Designing a nanobody against a WGR domain-containing protein

The target is a WGR domain-containing protein from the Pseudomonas syringae group, and the sequence used here may be just one domain of it.

Target sequence: MNAPLRFNDALLIAGHAFEPFQCVAWAPQDGNGELSLTVIDRTSNRIGRKQIPSSTYSDKRQLASALEQARAEISNEGYDLEPWTMPA

The binder is a nanobody (VHH) of 120 residues.

Starting design: DVQLVESGGGLVQPGGSLRLSCAASGDISGALRVGWYRQAPGKQRELVATIYGDGSILYADSVKGRFTISRDNAKNTVYLQMNSLRPEDTAVYYCNALLRFSHLVKIDYWGQGTLVTVSS

Computed backbone of the complex, before any changes:
């Protein structure tokens, strides 16, 4: 059984899930541990948004599922994402 | 790893002044932008003032000429000097800093806020 992912590990993984687009992340200082991601295009328009609780992003399989869902939503809006798979 | 802690809020009479401080636990001198936002009860959070990485400053029209944003990189602190306060300035004031995490990711840090009440 793999060790739980920390916030920064999950964030690094998530950043690659939406190439060629960039992400802006926020975690409230005293929040409930959620990872809030906004995916932006080259002109800083928001093209996707996802909130991922710590119970989800700390588990590789659950994080992969959340990222695949967010990728599908962005692709359905007509944006071209690079192929991506969850790292081992 | 950056924590932002606001201070300096309180109760003040109309026409009075307050100085808000935002102390950062990490180095924010390289931030892409730092700033202040506010949120009155039942309203959306709105921009008050921002300092960008190039040193340029943007103020909301509602505070121009009354509020001054500044920073002290040696103290890792951002300030908001608020003069000629009005009841409409009553809100929770939040410090904000945007930092680069990687070539693909930026992190937008927020403090917990400090309450400013302008009332006679």
């Amino acid at each position: 059984m793999n060790a739980p992912l920390r916030f920064n590990d999950a964030l690094l993984i998530a950043g690659h899930a939406f190439e060629p687009f960039q992400c802006v992340a926020w975690a409230p200082q005293d929040g409930n541990g959620e990872l809030s991601l906004t995916v932006i295009d080259r002109t800083s328009n928001r093209i996707g948004r996802k909130q991922i609780p710590s119970s989800t992003y700390s588990d590789k399989r659950q994080l992969a599922s959340a990222l695949e869902q967010a990728r599908a939503e962005i692709s359905n809006e007509g944006y071209d994402l690079e192929p991506w798979t969850m790292p081992a | 790893d950056v924590q932002l802690v606001e201070s300096g809020g309180g109760l003040v009479q109309p026409g009075g002044s307050l100085r808000l401080s935002c102390a950062a636990s990490g180095d924010i001198s390289g931030a892409l932008r730092v700033g202040w936002y506010r949120q009155a009860p039942g309203k959306q959070r709105e921009l008050v003032a921002t300092i960008y990485g190039d040193g340029s400053i943007l103020y909301a029209d509602s505070v121009k000429g009354r509020f001054t944003i500044s920073r002290d990189n040696a103290k890792n602190t951002v300030y908001l000097q608020m003069n000629s306060l009005r009841p409409e300035d009553t809100a929770v004031y939040y410090c904000n800093a945007l930092l680069r995490f990687s070539h693909l990711v930026k992190i937008d840090y927020w403090g917990q806020g400090t309450l400013v009440t302008v009332s006679s």

The site on the target combines a helical surface (F7, N8, L11, L12, G15, H16), strand residues (Q22 to W26, and I40) and loop residues (E19, F21, A27, Q29). Numbering runs sequentially along each chain and follows no antibody scheme. All structures and changes in binding described here are predictions, and none is a measurement.

The starting binder meets the site mainly through its CDR3 loop. Its L104, K106 and D108 pair backbone to backbone with target C23 and A25, as neighbouring strands do in a sheet. Its F101, V105 and I107 gather around target L11, and framework residues Q3 and L4 reach target Q29. Every swap is made in the binder, and each variant is built on and compared with the best design so far, called the reference.

Variant 1. V105→I is predicted to impair binding. The binder's valine rests against target L11, and isoleucine, one carbon larger, keeps that contact and also reaches target G15. Extra hydrophobic contact often helps, so the contacts alone do not explain the loss. Space beside the helix may be tight. The starting design remains the reference.

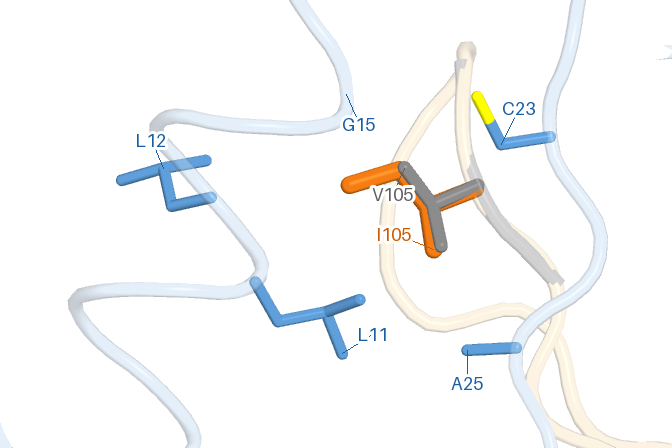
V105→I near target L11 and G15, with the old side chain in gray, the new one in orange and the target's residues in blue. The close-ups each come from a single predicted structure, whose polar contacts are dashed; some don't hold up in repeat predictions, and the text doesn't count them.

Variant 2. F101→D with I107→T comes out far behind in the prediction, and no reliable bound structure emerges. In the reference, the binder's F101 covers target N8, L11 and L12, while its I107 also leans on L11. A charged aspartate and a small polar threonine plausibly make poor partners for these leucines, though the loss cannot be divided between them. Both swaps are dropped.

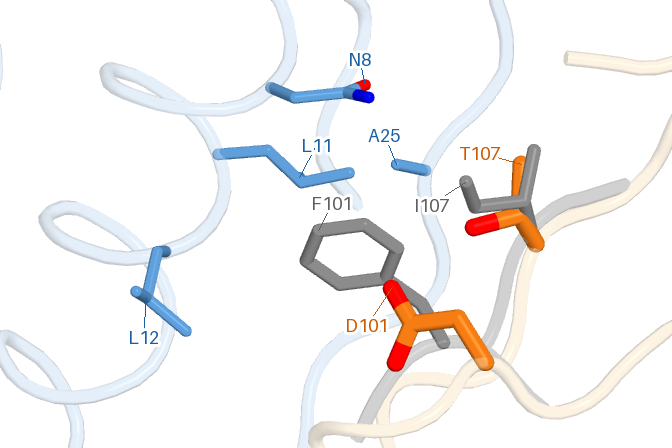
F101→D and I107→T laid onto the reference pose, with target N8, L11, L12 and A25.

Variant 3. V105→R is predicted to impair binding severely. The compact valine against target L11 becomes a long, positively charged side chain, and the binder can no longer be placed with confidence. Burying a charge beside a leucine is costly, and taken with variant 1, the result suggests little room for anything larger than valine. V105 stays.

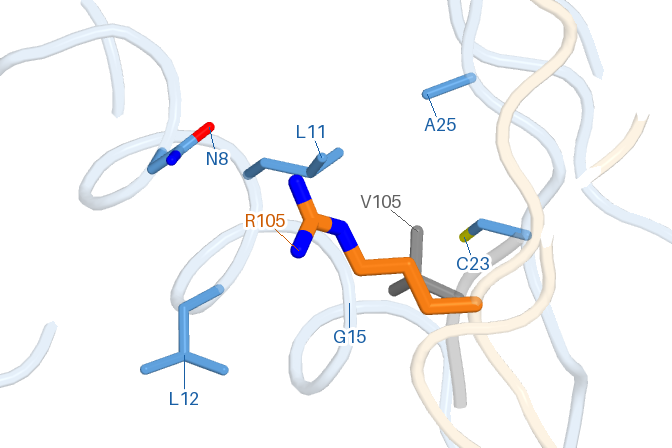
V105→R laid onto the reference pose, near target L11, L12 and G15.

Variant 4. With I107→F, the design comes out ahead in the prediction. Isoleucine touches only target L11, whereas phenylalanine lies against F7, L11, A25, W26 and A27. The broad nonpolar ring appears to fill a hydrophobic space between the target's helix and strand. Elsewhere, binder S102 gains a hydrogen bond to target H16, and binder V105 now touches target G15. This variant becomes the reference.

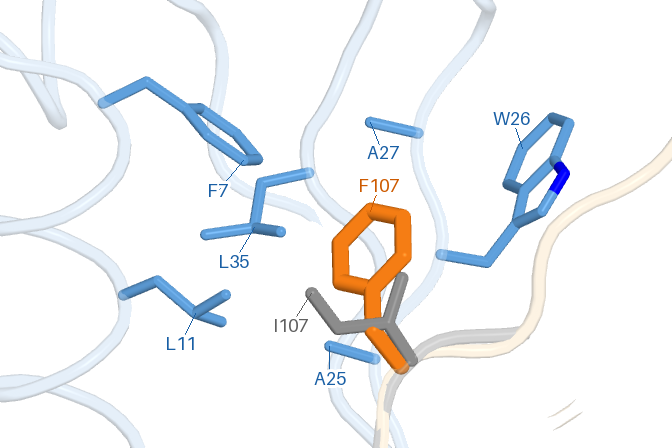
I107→F among target F7, L11, A25, W26 and A27.

Variant 5. S102→I falls far behind in the prediction, leaving the binding pose uncertain. The binder's serine forms a hydrogen bond with target H16, which the isoleucine side chain cannot do. Isoleucine is also bulkier and branched near the backbone, so crowding or a disturbed loop shape could matter as much as the bond. S102 is kept.

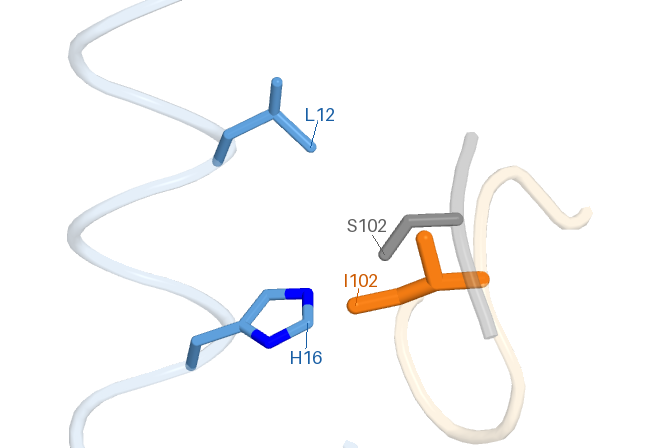
S102→I laid onto the reference pose, beside target L12 and H16.

Variant 6. For K106→Q, the prediction is a large loss of binding, with no dependable model of the complex. The binder's lysine pairs through its backbone with target C23 and A25 and rests against V24. Glutamine could in principle make the same backbone bonds, so the contacts leave the size of the loss unexplained. Lysine's length or charge may matter, and it is retained.

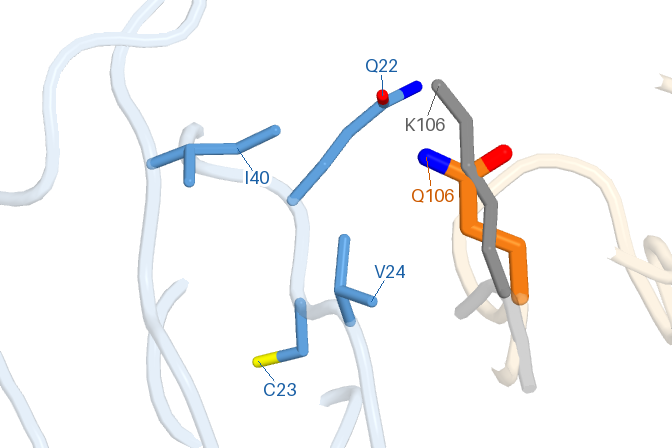
K106→Q laid onto the reference pose, with target Q22, C23, V24 and I40.

Variant 7. Together, H103→R and D108→E are predicted to improve binding. At binder position 103, histidine's backbone hydrogen bond to target Q22 gives way to a salt bridge between arginine and target E19. At position 108, glutamate keeps the backbone pairing with target A25, while binder K106 loses its touch on target V24. Matching a long positive side chain to an acidic loop residue is an attractive explanation, but neither swap is tested alone. Both enter the reference.

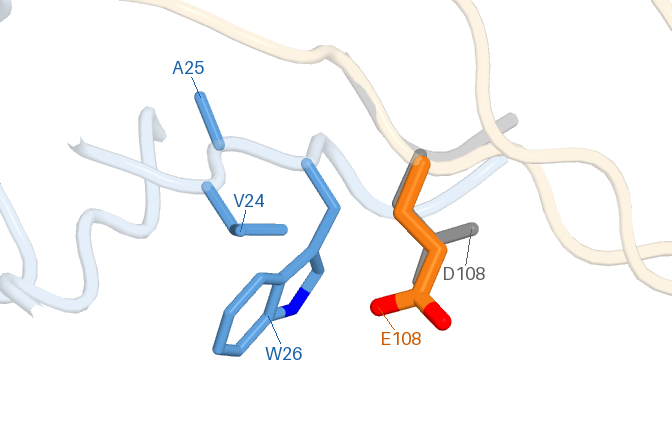
D108→E beside target V24, A25 and W26.

Variant 8. The pair K106→I and E108→L comes out behind in the prediction. Both binder positions keep their backbone bonds, 106 to target C23 and A25 and 108 to A25, so the contacts show no obvious cause. Two charged side chains have become hydrophobic without finding new packing, which may be a poor trade if they face water. The reference is unchanged.

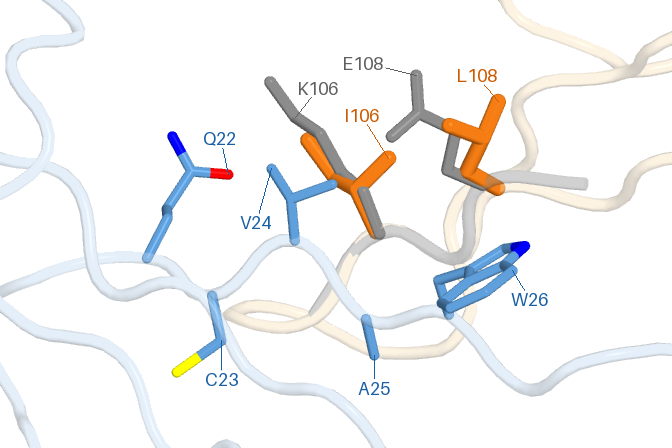
K106→I and E108→L along the target strand from Q22 to W26.

Variant 9. L104→M leaves predicted binding about the same. The binder's leucine lies against target H16 and E19, while methionine lies against G15, E19 and Q22, and both pair with the backbone of C23. Binder R103 gains a backbone hydrogen bond to target Q22, but S102 loses its bond to target H16 and V105 its touch on target G15. A flexible nonpolar side chain of similar size seems to exchange one set of contacts for an equivalent one. The reference keeps L104.

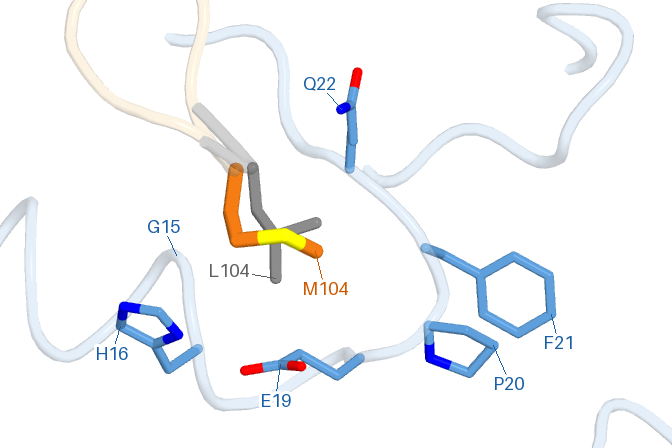
L104→M near target G15, H16, E19 and Q22.

Variant 10. F101→W is predicted to improve binding. Tryptophan meets the same target residues as phenylalanine, N8, L11 and L12, and its larger ring system may cover this helical face more fully. The rest of the interface also shifts. Binder R103 gains a backbone hydrogen bond to target Q22, L104 touches target G15, and K106 returns to target V24. Lost are the hydrogen bonds from binder L4 to target Q29 and from binder S102 to target H16, along with binder V105's contact with target G15. The S102 bond is therefore probably not the whole explanation for variant 5. This design is the new reference.

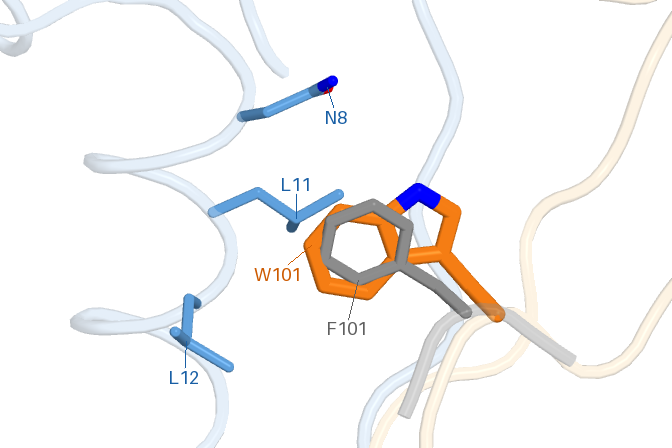
F101→W against target N8, L11 and L12.

Variant 11. Combining K106→T and F107→M puts the design behind in the prediction. Threonine keeps the backbone pairing with target C23 and A25 but no longer touches V24. Methionine holds on to target L11 and A25 but gives up the aromatic F7 and W26, and binder Q112 loses a hydrogen bond to target Q29. Packing thins at both swapped positions, so either could be responsible. Neither swap is kept.

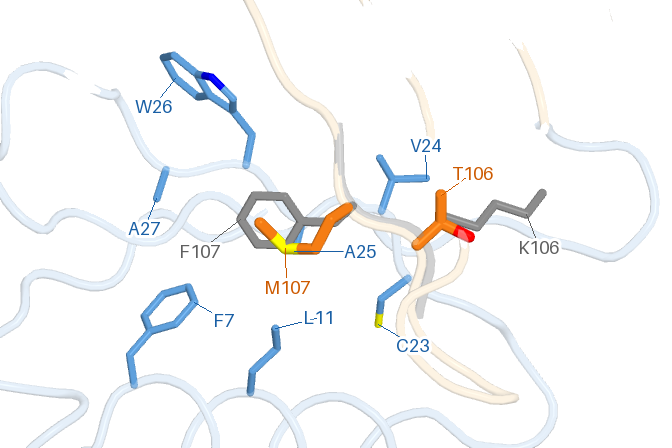
K106→T and F107→M with target F7, L11, V24, A25 and W26.

Variant 12. W101→Y with F107→Y is predicted to impair binding heavily, and no trustworthy pose is found. In the reference, binder W101 covers target N8, L11 and L12, and binder F107 sits among target F7, L11, A25 and W26. Both positions stay aromatic, but each now carries a hydroxyl, which is costly to bury without a hydrogen-bond partner. That is a possible cause at either position, and both swaps are discarded.

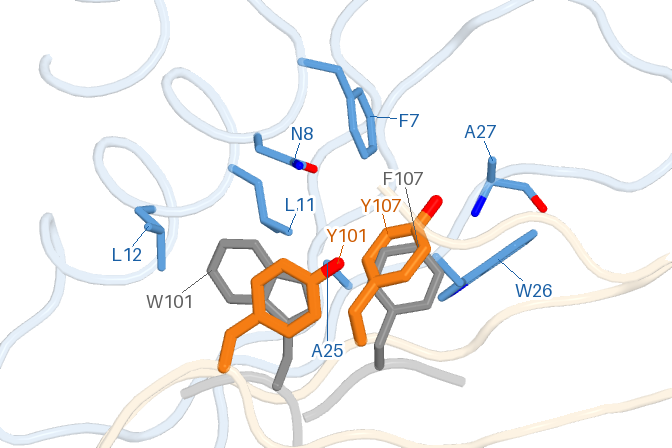
W101→Y and F107→Y with target F7, N8, L11, L12, A25 and W26.

Variant 13. The prediction puts L104→Y with K106→V far behind, without a convincing bound arrangement. The binder's L104 fits against target G15, H16 and E19, where a rigid tyrosine may be harder to accommodate than leucine or methionine. Valine at 106 shortens the side chain that rests on target V24 and removes its charge. Every variant lacking that lysine has trailed, so the tyrosine need not be the cause. The reference stands.

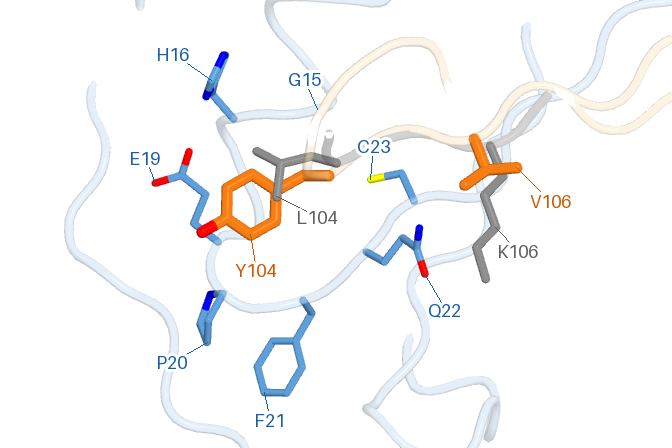
L104→Y and K106→V near target G15, H16, E19, Q22 and C23.

Variant 14. F107→H is predicted to impair binding sharply. The binder's phenylalanine contacts target F7, L11, A25 and W26, but with histidine there is no reliable pose from which to read contacts. Histidine's ring is smaller and contains polar nitrogens, so this single swap suggests that a flat ring is not enough and that it must also be nonpolar. F107 stays.

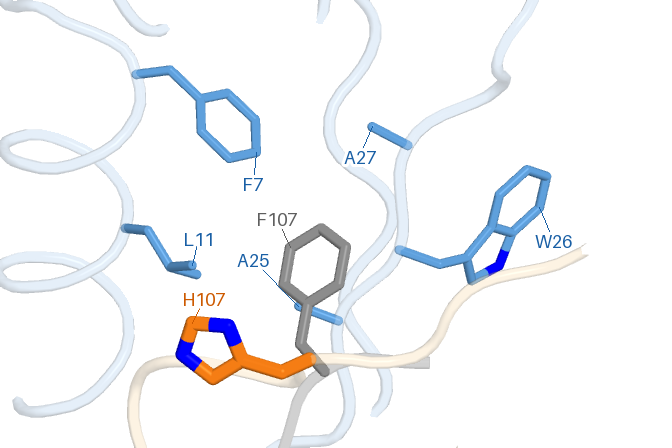
F107→H laid onto the reference pose, among target F7, L11, A25 and W26.

Variant 15. R100→L and F107→D together land far behind in the prediction, with the binder's placement unresolved. Binder R100 only grazes target Q22, whereas F107 is surrounded by hydrophobic target residues. A carboxylate among target F7, L11 and W26 is the likelier problem, although an effect of the leucine on the loop cannot be excluded. Neither swap goes forward.

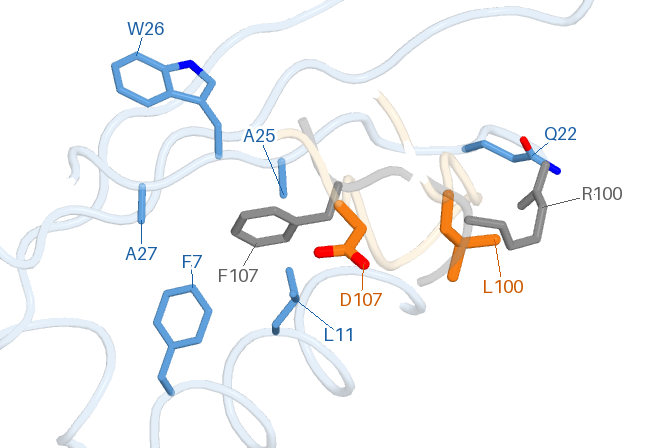
R100→L and F107→D laid onto the reference pose, with target F7, L11, Q22, A25 and W26.

Variant 16. A large drop in predicted binding follows F107→V, and the complex is no longer modelled with confidence. Valine is nonpolar but probably too short to span target F7, L11, A25 and W26 as phenylalanine does. With the isoleucine of the starting design also trailing phenylalanine, size and shape seem to matter alongside hydrophobicity. The reference keeps F107.

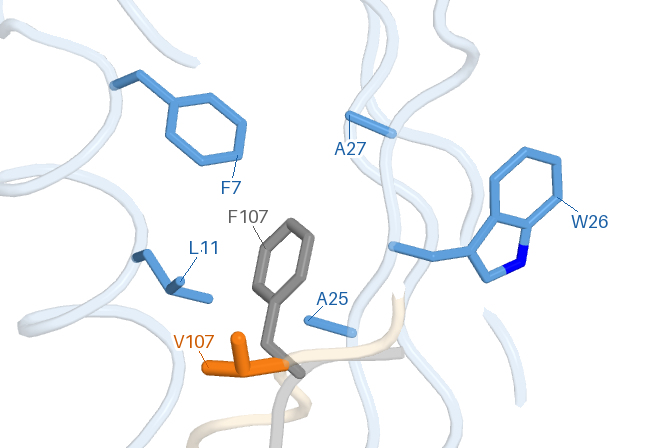
F107→V laid onto the reference pose, among target F7, L11, A25 and W26.

Variant 17. L104→H with F107→Y comes out far behind in the prediction and yields no credible pose. A polar ring replaces the binder leucine lying against target G15, H16 and E19, and a hydroxyl is added to the ring facing target F7, L11, A25 and W26. Tyrosine at 107 is shared with variant 12, which casts suspicion on it, but it never appears alone. Both swaps are set aside.

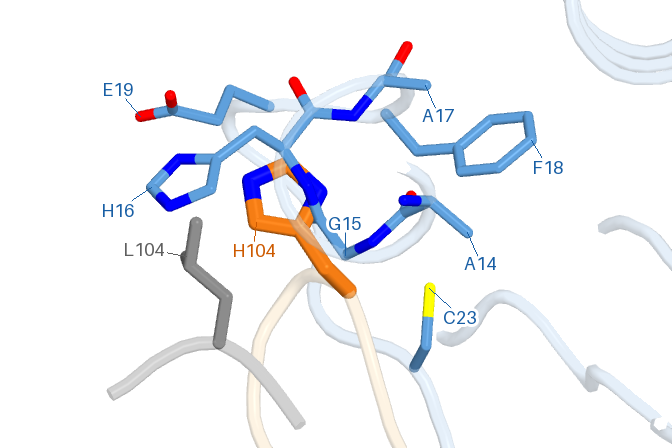
L104→H laid onto the reference pose, near target G15, H16, E19 and C23.

Variant 18. F107→P is predicted to impair binding greatly, leaving no well-defined complex. Proline lacks the aromatic ring that meets target F7, L11, A25 and W26. It also restricts the backbone between binder K106 and E108, both of which pair with the target strand, so packing and pairing may suffer together. The swap is not kept.

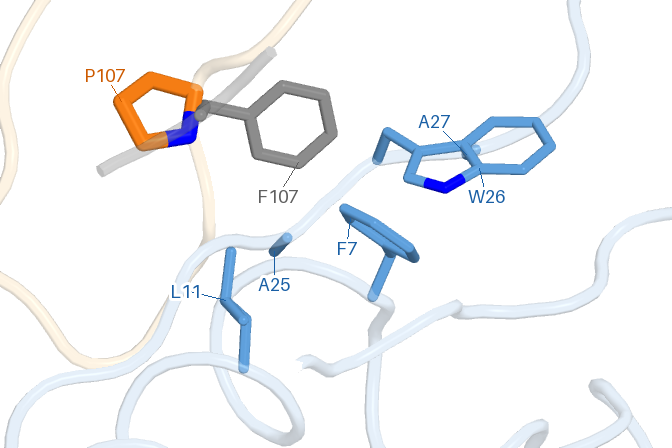
F107→P laid onto the reference pose, among target F7, L11, A25 and W26.

The best design overall is variant 10, which carries F101→W, H103→R, I107→F and D108→E. It comes out far ahead of the starting design in the prediction, and its interface is modelled with confidence.

Final design: DVQLVESGGGLVQPGGSLRLSCAASGDISGALRVGWYRQAPGKQRELVATIYGDGSILYADSVKGRFTISRDNAKNTVYLQMNSLRPEDTAVYYCNALLRWSRLVKFEYWGQGTLVTVSS

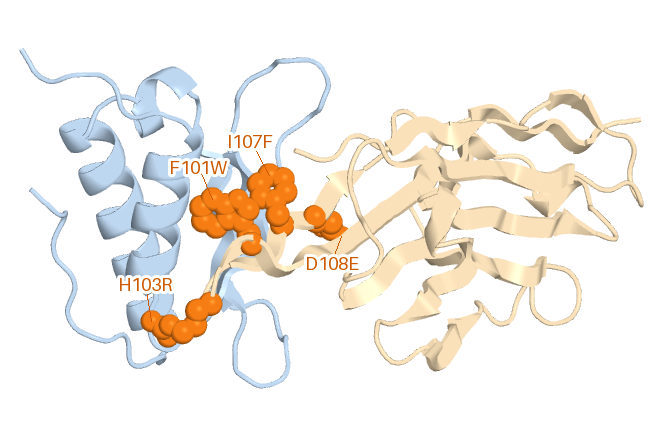
The whole final complex, with the target in pale blue, the binder in pale orange and the side chains that differ from the start as orange spheres.

Against this target, the predictions favor a CDR3 that pairs with the target strand while covering the neighbouring helix with hydrophobic side chains. Binder positions 104, 106 and 108 supply the backbone bonds to target C23 and A25, and framework W110 and Q112 add hydrogen bonds to target Q29. Around target L11, the preferred binder residues are a large aromatic tryptophan at 101, a compact valine at 105 and a phenylalanine at 107 that also reaches target F7, A25 and W26. Position 104 accepts leucine or methionine, 102 does better with serine than with isoleucine, and 106 does best with lysine. Arginine at 103, facing target E19, and glutamate at 108 are favored as a pair.

The predictions argue against enlarging binder position 105, replacing K106, or putting a smaller or more polar residue or a proline at 107. Tyrosine at 101, 104 or 107, aspartate at 101 and histidine at 104 also call for caution, though each is seen only alongside another swap.